# A nanobody against an OmpR/PhoB-type domain-containing protein

The target is an OmpR/PhoB-type domain-containing protein from Gammaproteobacteria.

Target sequence: MHLAKGKEYHFLNFQLVPDQARLLRQGVDVPLAPKTLHFLCLLIHAGNAVVSRDRLFDVLWEGRAVSDESLAQVVAQCRRALGDSAAQQKVIKTVPKLGFRFVPELRVVSAEEPTQL

Starting nanobody: EVQLVESGGGVVQPGGSLRLSCAASGFTISDATMYWYRQAAGIERELIASIDTDGIIFYVDSVKGRFTISRDNSENTMYLQMNSLRAEDTGLYYCTAVLIVGSTGRISYARRYWGQGTLVTVSS

A model of the two together, with the target as the first chain:
Amino acid sequence: MHLAKGKEYHFLNFQLVPDQARLLRQGVDVPLAPKTLHFLCLLIHAGNAVVSRDRLFDVLWEGRAVSDESLAQVVAQCRRALGDSAAQQKVIKTVPKLGFRFVPELRVVSAEEPTQL
Amino acid sequence: EVQLVESGGGVVQPGGSLRLSCAASGFTISDATMYWYRQAAGIERELIASIDTDGIIFYVDSVKGRFTISRDNSENTMYLQMNSLRAEDTGLYYCTAVLIVGSTGRISYARRYWGQGTLVTVSS
Repeated sequence: MHLAKGKEYHFLNFQLVPDQARLLRQGVDVPLAPKTLHFLCLLIHAGNAVVSRDRLFDVLWEGRAVSDESLAQVVAQCRRALGDSAAQQKVIKTVPKLGFRFVPELRVVSAEEPTQL
Repeated sequence: EVQLVESGGGVVQPGGSLRLSCAASGFTISDATMYWYRQAAGIERELIASIDTDGIIFYVDSVKGRFTISRDNSENTMYLQMNSLRAEDTGLYYCTAVLIVGSTGRISYARRYWGQGTLVTVSS
């Protein structure tokens, strides 16, 4: 599962650029580990739908045996990078017993970087 | 057809001023989020200022207090007033526009358009 190539995903004051593996806040890079970036992309791809915990384990760890703490750490890291928290849940909503979902309105931007012109 | 044409670049001394223009055609600039980017030699393009459709303005810290973004809807033109210019402001300045071209529910779809750039050189 991945987001379409050549797109930027804008929400709040963030710009997610999956092709470059970058998250920016108001144009400034926000460091984000590859697995955490992938988690964010999965939630955005699902729109406002819940991404189940089982789905997240399958995709992010590809069948490896990992603890619930491993997913919790990824979620916490993602919230921290977004200025979100478990208490606020303004970007990432925990749906008890089910999984997580992306909350903000999304603007999908078709962008081509001028590279050689 | 959407076009963005920058102008107003040139050579200035440190401490000097320039006013850049971005003339837009094919859309109304108040319907877009408009941005100024710059690119110094050997560096990736960086956002420096923006103005959204509600008129909310953002500046990066390095230009805050020295640069002023504005737009004139009657001329369909965005401006960047650059004061107190420094050598590190040297670069190619681009305007961009992000236009909503459709929406469905809580997802909007947009396209980004770029101008060709205008060169600013700050030299002593």

Every structure here, like every gain, loss or lack of change, is a computational estimate rather than a measurement.

## CDR3 position 106 and the target backbone

Round 1 puts histidine in place of the binder's Arg106 (numbering is sequential along each chain). This CDR3 arginine rests against target Asn48, hydrogen-bonds to the backbone of target Val103 and Pro104, and pairs its own backbone with that of target Leu106. The mutation is computed to be unfavorable, so the starting design remains the parent, the best design so far. No reliable binding pose emerges. Histidine, shorter and mostly uncharged, probably cannot serve the same backbone carbonyls.

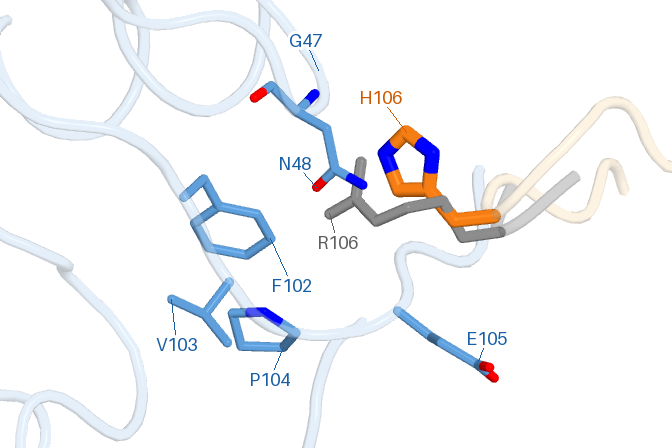
Histidine (new side chain, orange) in place of Arg106 (old side chain, gray), with target residues including Asn48, Val103 and Pro104 in blue. These views use one predicted model apiece and draw its polar contacts as dashes; a bond that most other predictions lack is treated as absent in the text.

Round 2 tries leucine in place of the same Arg106. This too is computed to be unfavorable, and the binder's placement is uncertain. Leucine can imitate arginine's hydrocarbon stem but has no side-chain hydrogen-bond donor, which suggests that the polar tip matters.

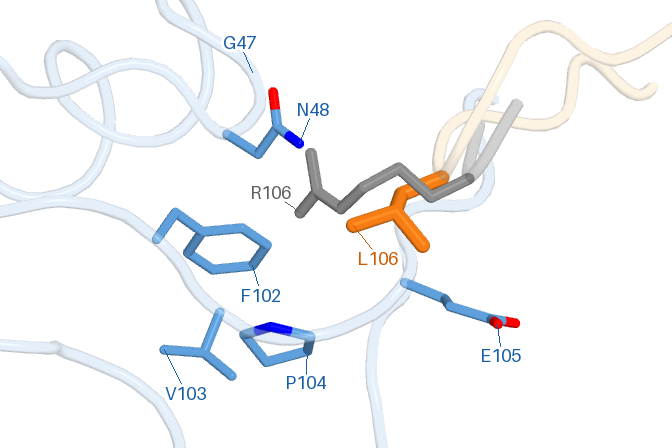
Leucine in place of Arg106, near target Asn48, Val103 and Pro104.

Round 3 combines leucine in place of Arg106 with leucine in place of Ile100, a CDR3 residue lying against target Arg107. The pair is computed to be strongly unfavorable, with no dependable pose. The drop exceeds that for leucine at 106 alone, hinting that isoleucine's shape is useful at 100.

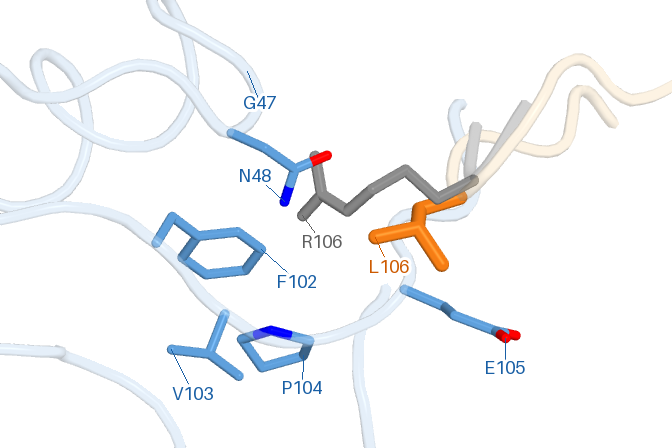
Leucine in place of Arg106, with target Asn48 and Phe102 through Glu105.

## The Gln26 loop and the target strands

Round 4 places arginine in place of Phe58, a CDR2 residue that leans on Gln26 in a target loop. The effect is computed to be neutral, and the parent stays. Arginine also lies against Gln26, while binder Tyr94 gains contact with target Pro114. An aromatic ring seems unnecessary here.

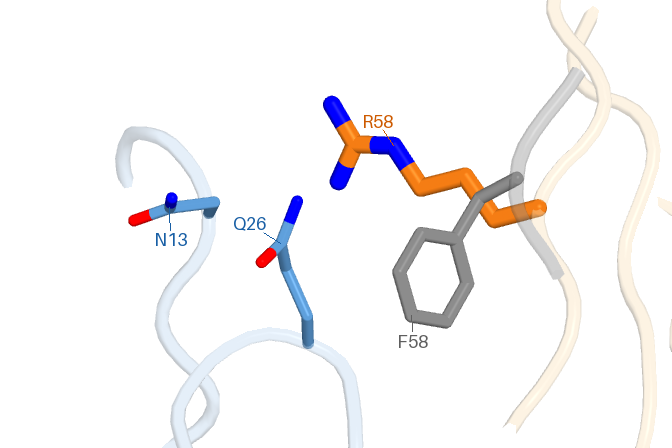
Arginine in place of Phe58, beside target Asn13 and Gln26.

Round 5 introduces aspartate in place of Ser108. This CDR3 serine makes backbone-to-backbone hydrogen bonds with Leu106 and Val108 of a target strand and touches Arg107 between them. Despite that nearby positive charge, aspartate is computed to be unfavorable. Its contacts cannot be assigned, but aspartate is a poor strand former and may disturb the pairing.

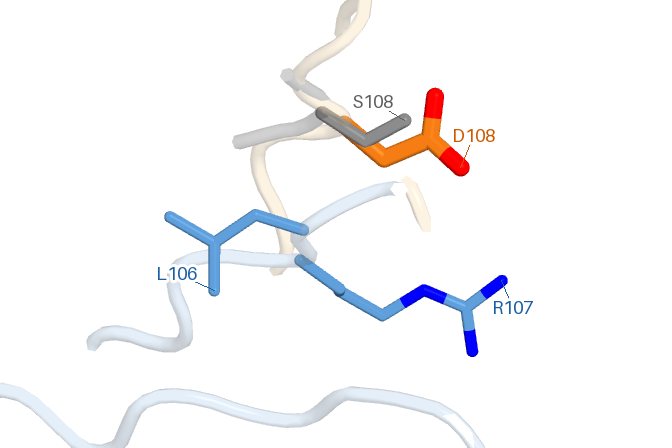
Aspartate in place of Ser108, beside target Leu106 and Arg107.

Round 6 uses histidine in place of Tyr35, a CDR1 residue that grazes target His10, and histidine in place of Arg106, the donor to the target backbone. Together they are computed to be strongly unfavorable, and the pose is unresolved. Since histidine at 106 costs less alone, Tyr35 may contribute more than its light contact implies.

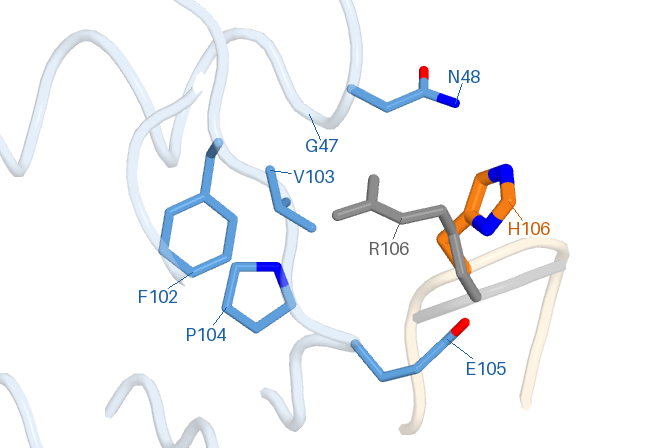
Histidine in place of Arg106, with target Asn48 and Phe102 through Glu105.

Round 7 has leucine in place of CDR3 Ile107, which only brushes target Leu106 and Val108. The exchange is computed to be unfavorable and yields no trustworthy pose. Isoleucine branches at its beta carbon, favoring an extended backbone, so leucine may support the paired segment less well.

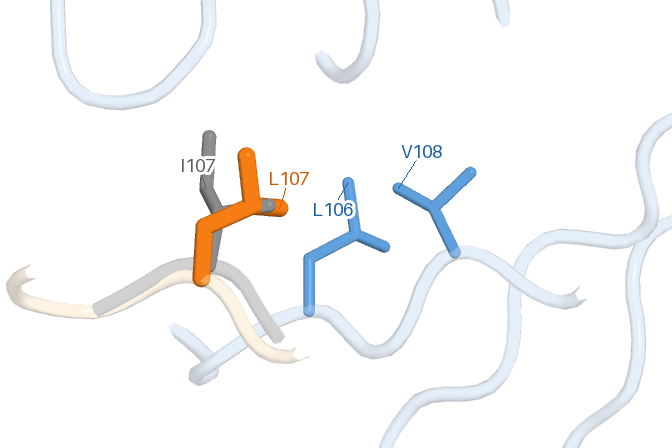
Leucine in place of Ile107, near target Leu106 and Val108.

Round 8 brings glutamate in place of the strand-pairing Ser108 and glycine in place of Ala110. The alanine sits against target Arg107 and Val109 and pairs with the backbone of target Val108 and Ser110. This combination is computed to be unfavorable, with no settled pose. Glycine removes a methyl group and adds flexibility, while glutamate adds length and charge; either could be responsible.

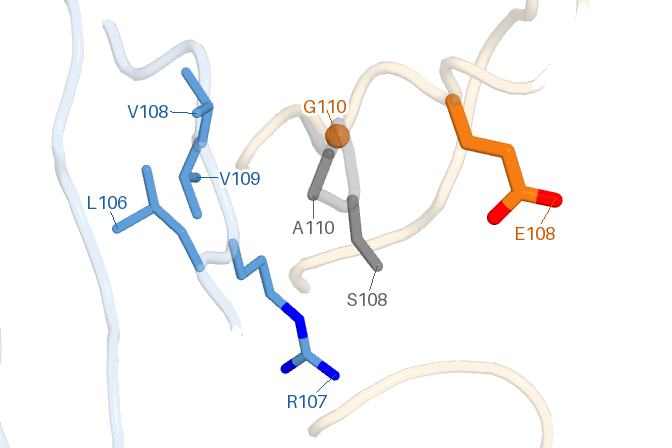
Glutamate in place of Ser108 and glycine in place of Ala110, laid onto the parent's pose beside target Leu106 through Val109.

Round 9 pairs glutamine in place of Phe58, the neighbor of target Gln26, with serine in place of Arg112. That CDR3 arginine forms a salt bridge with target Glu8 and pairs with the backbone of target Ser110. The result is computed to be strongly unfavorable, and the binder cannot be placed reliably. Losing the salt bridge is a plausible cause, although neither mutation is tested alone.

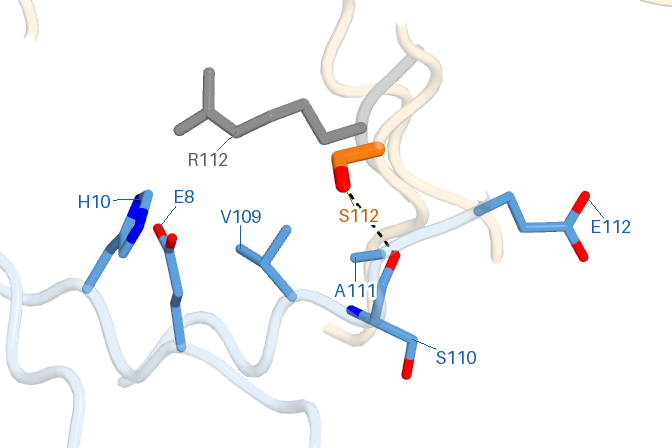
Serine in place of Arg112, with target Glu8, His10 and Ser110.

Round 10 tests tyrosine in place of Arg106, beside target Asn48 and the Val103 and Pro104 backbone. Tyrosine is computed to be unfavorable, leaving the pose in doubt. A hydroxyl on a rigid ring apparently does not substitute for a flexible, positively charged donor.

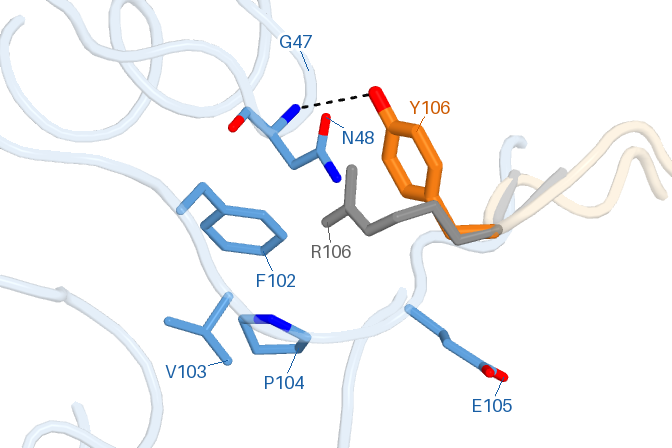
Tyrosine in place of Arg106, near target Asn48, Val103 and Pro104.

Round 11 sets valine in place of Ile107, at the fringe of target Leu106 and Val108. This mutation is computed to be neutral and is not kept. Valine makes the same faint contacts. Its tolerance, compared with leucine's cost, supports the inference that beta branching matters more than size here.

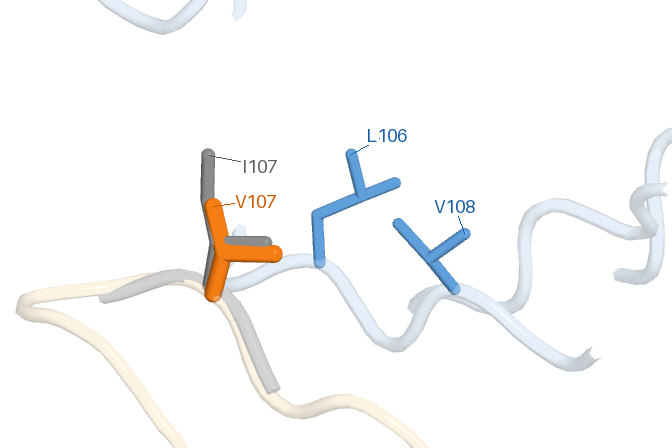
Valine in place of Ile107, near target Leu106 and Val108.

## The base of CDR3 and the CDR2 contact

Round 12 puts phenylalanine in place of Arg111, a CDR3 residue that skims target Val109 and Ser110. The mutation is computed to be favorable, and this variant becomes the parent. The ring settles against target Ser110. Elsewhere, binder Glu44 gains a salt bridge with target Arg22, and binder Tyr113 meets target Glu112. The benefit may come from closer local packing or from these wider adjustments.

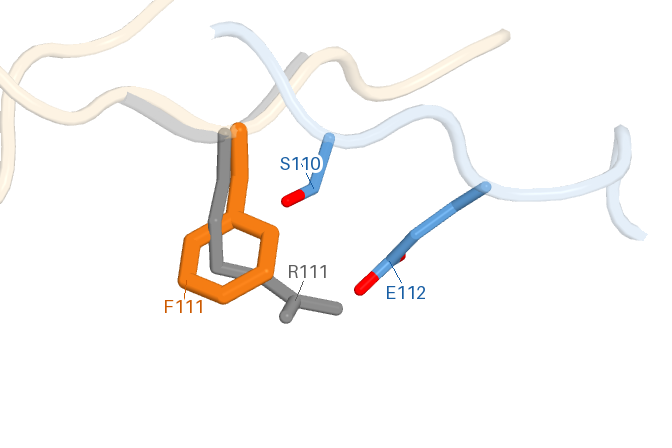
Phenylalanine in place of Arg111, beside target Ser110 and Glu112.

Round 13 gives the new parent tyrosine in place of Val98, which rests on target Val109 from the start of CDR3. It is computed to be strongly unfavorable, and no credible pose results. With the rest of the loop unchanged, the much larger side chain may be hard to accommodate.

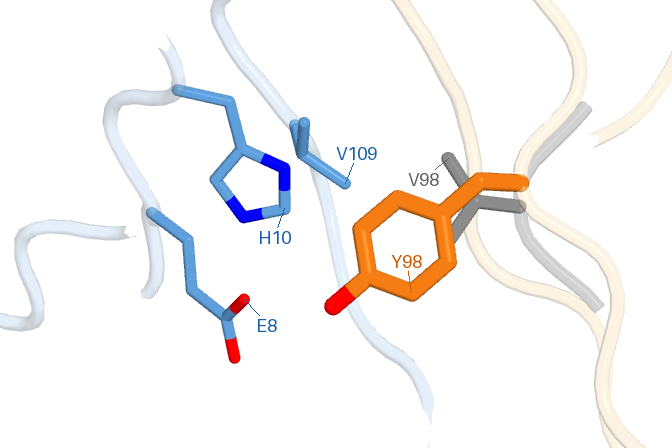
Tyrosine in place of Val98, with target Glu8, His10 and Val109.

Round 14 tries isoleucine in place of Phe58, next to target Gln26. The outcome is computed to be neutral, so phenylalanine stays. Isoleucine preserves the contact, although the salt bridge from binder Glu44 to target Arg22 disappears. Position 58 again looks permissive, and that bridge seems to add little.

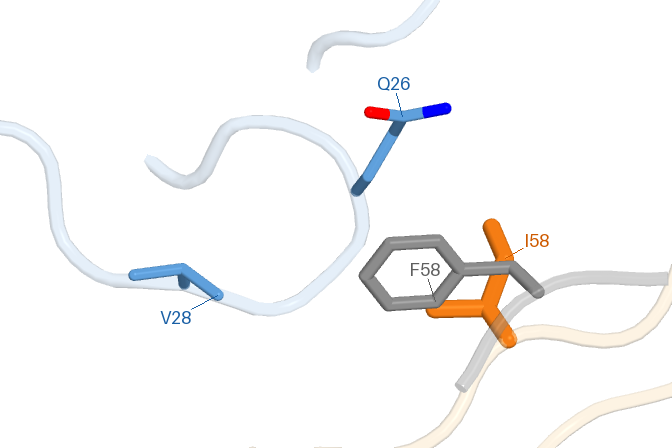
Isoleucine in place of Phe58, beside target Gln26 and Val28.

## CDR3 along the target strand and tail

Round 15 combines tryptophan in place of Arg106 with valine in place of Ala110. In this parent, the arginine touches target Glu105 and bonds to the backbone of target Val103 and Leu106; the alanine still nestles against target Arg107 and Val109 while pairing with the strand. The double mutation is computed to be strongly unfavorable, with no clear pose. Lost arginine interactions and crowding at 110 are both possible causes.

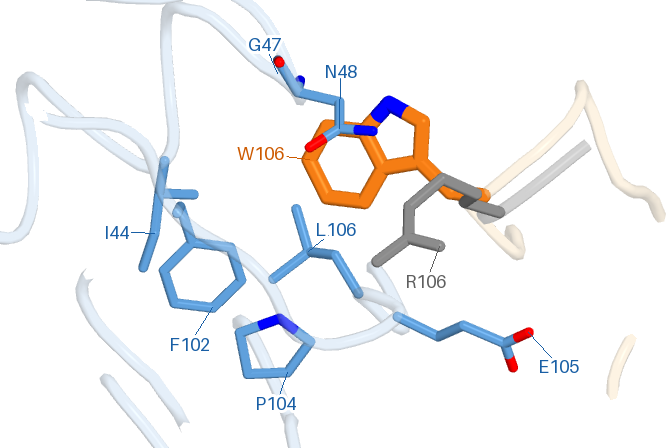
Tryptophan in place of Arg106, with target Ile44, Asn48, Glu105 and Leu106.

Round 16 introduces tryptophan in place of Ser108, whose backbone pairs with target Leu106 and Val108. The change is computed to be unfavorable. Tryptophan keeps the pairing, hydrogen-bonds to target Glu105 and lies along target Arg107. However, binder Ala110, Tyr113 and Glu44 lose their respective contacts with target Arg107, Glu112 and Arg22. A bulky residue here seems to gain local contacts at the expense of the wider fit.

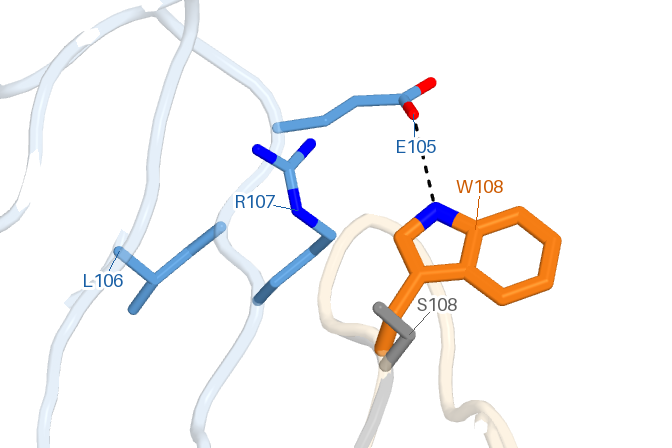
Tryptophan in place of Ser108, beside target Glu105, Leu106 and Arg107.

Round 17 joins tyrosine in place of Val98, the neighbor of target Val109, with valine in place of Leu99, which has no lasting target contact. The pair is computed to be favorable, and both mutations pass into the parent. Tyr98 lies against target His10 and Val109, while Val99 makes no persistent contact. The pose shifts: target Gln26 now touches binder Tyr35 and hydrogen-bonds with binder Ser50 and the Ile56 backbone. Binder Glu44, Phe58 and Arg106 give up their respective contacts with target Arg22, Gln26 and Glu105.

Tyrosine alone is strongly unfavorable on the same parent, so its effect depends on its neighbor. Valine at 99 may adjust the loop so that the ring fits, though valine alone is untested.

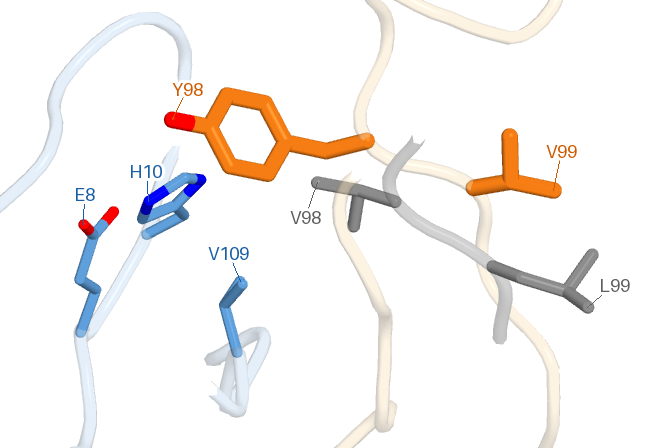
Tyrosine in place of Val98 and valine in place of Leu99, with target Glu8, His10 and Val109.

Round 18 puts lysine in place of Phe111, whose ring now contacts target Ser110, Glu112, Glu113 and Pro114. Lysine is computed to be favorable and is carried forward. It holds no steady contact, and backbone hydrogen bonds are lost between binder Arg106 and target Leu106 and between binder Ala110 and target Ser110. The contacts do not explain the gain. Loose attraction to the target's glutamates is conceivable, but phenylalanine outperforms arginine in the earlier pose, so any preference for positive charge would depend on context.

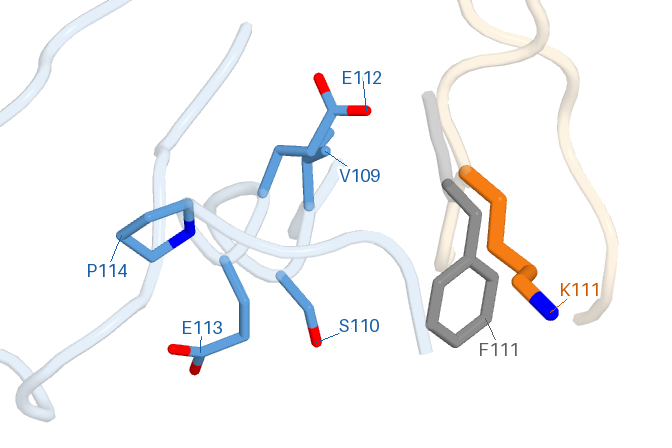
Lysine in place of Phe111, near target Ser110, Glu112, Glu113 and Pro114.

## The whole interface

The best design is that of round 18, with tyrosine in place of Val98, valine in place of Leu99 and lysine in place of Arg111. Relative to the start it is computed to be strongly favorable, and its interface is predicted with confidence.

Final nanobody: EVQLVESGGGVVQPGGSLRLSCAASGFTISDATMYWYRQAAGIERELIASIDTDGIIFYVDSVKGRFTISRDNSENTMYLQMNSLRAEDTGLYYCTAYVIVGSTGRISYAKRYWGQGTLVTVSS

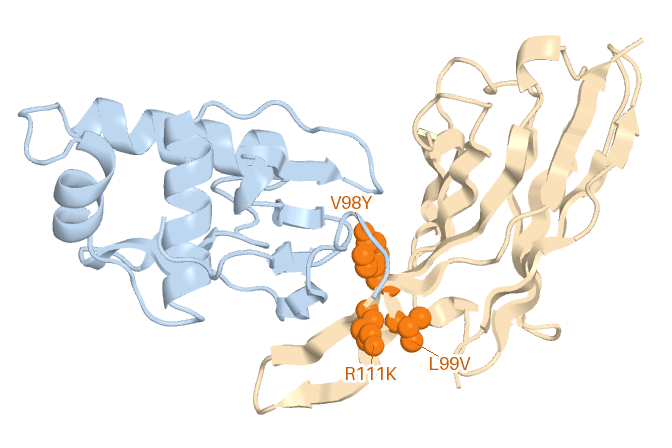
The final complex, with the target pale blue, the binder pale orange and side chains that differ from the start as orange spheres.

The predictions favor a CDR3 that runs along the target strand, with the binder's Ser108 backbone bonded to target Leu106 and Val108, and its Ala110 backbone to Val108. Around this pairing, binder Ile100 covers target Arg107 and binder Tyr109 covers target Val108. They also favor arginine at binder position 106, which ends in a salt bridge with target Glu105, a beta-branched residue at 107, and tyrosine at 98 against target His10 and Val109 when valine occupies 99. Lysine is preferred to phenylalanine at 111 in this setting, for unclear reasons.

A second patch surrounds target Gln26 with binder Tyr35, Ser50, Asp52 and the Ile56 backbone, and Asp52 also hydrogen-bonds to target Asn13. Nearby, binder Phe58 ends against target Val28; that position accepts arginine or isoleucine, at least in the earlier pose.

In the binder, the predictions disfavor histidine, leucine or tyrosine at 106, leucine at 107, acidic or bulky replacements for the small Ser108, and tyrosine at 98 beside Leu99. Changes at 35, 100, 110 and 112 also call for caution, although each appears only in a double mutation.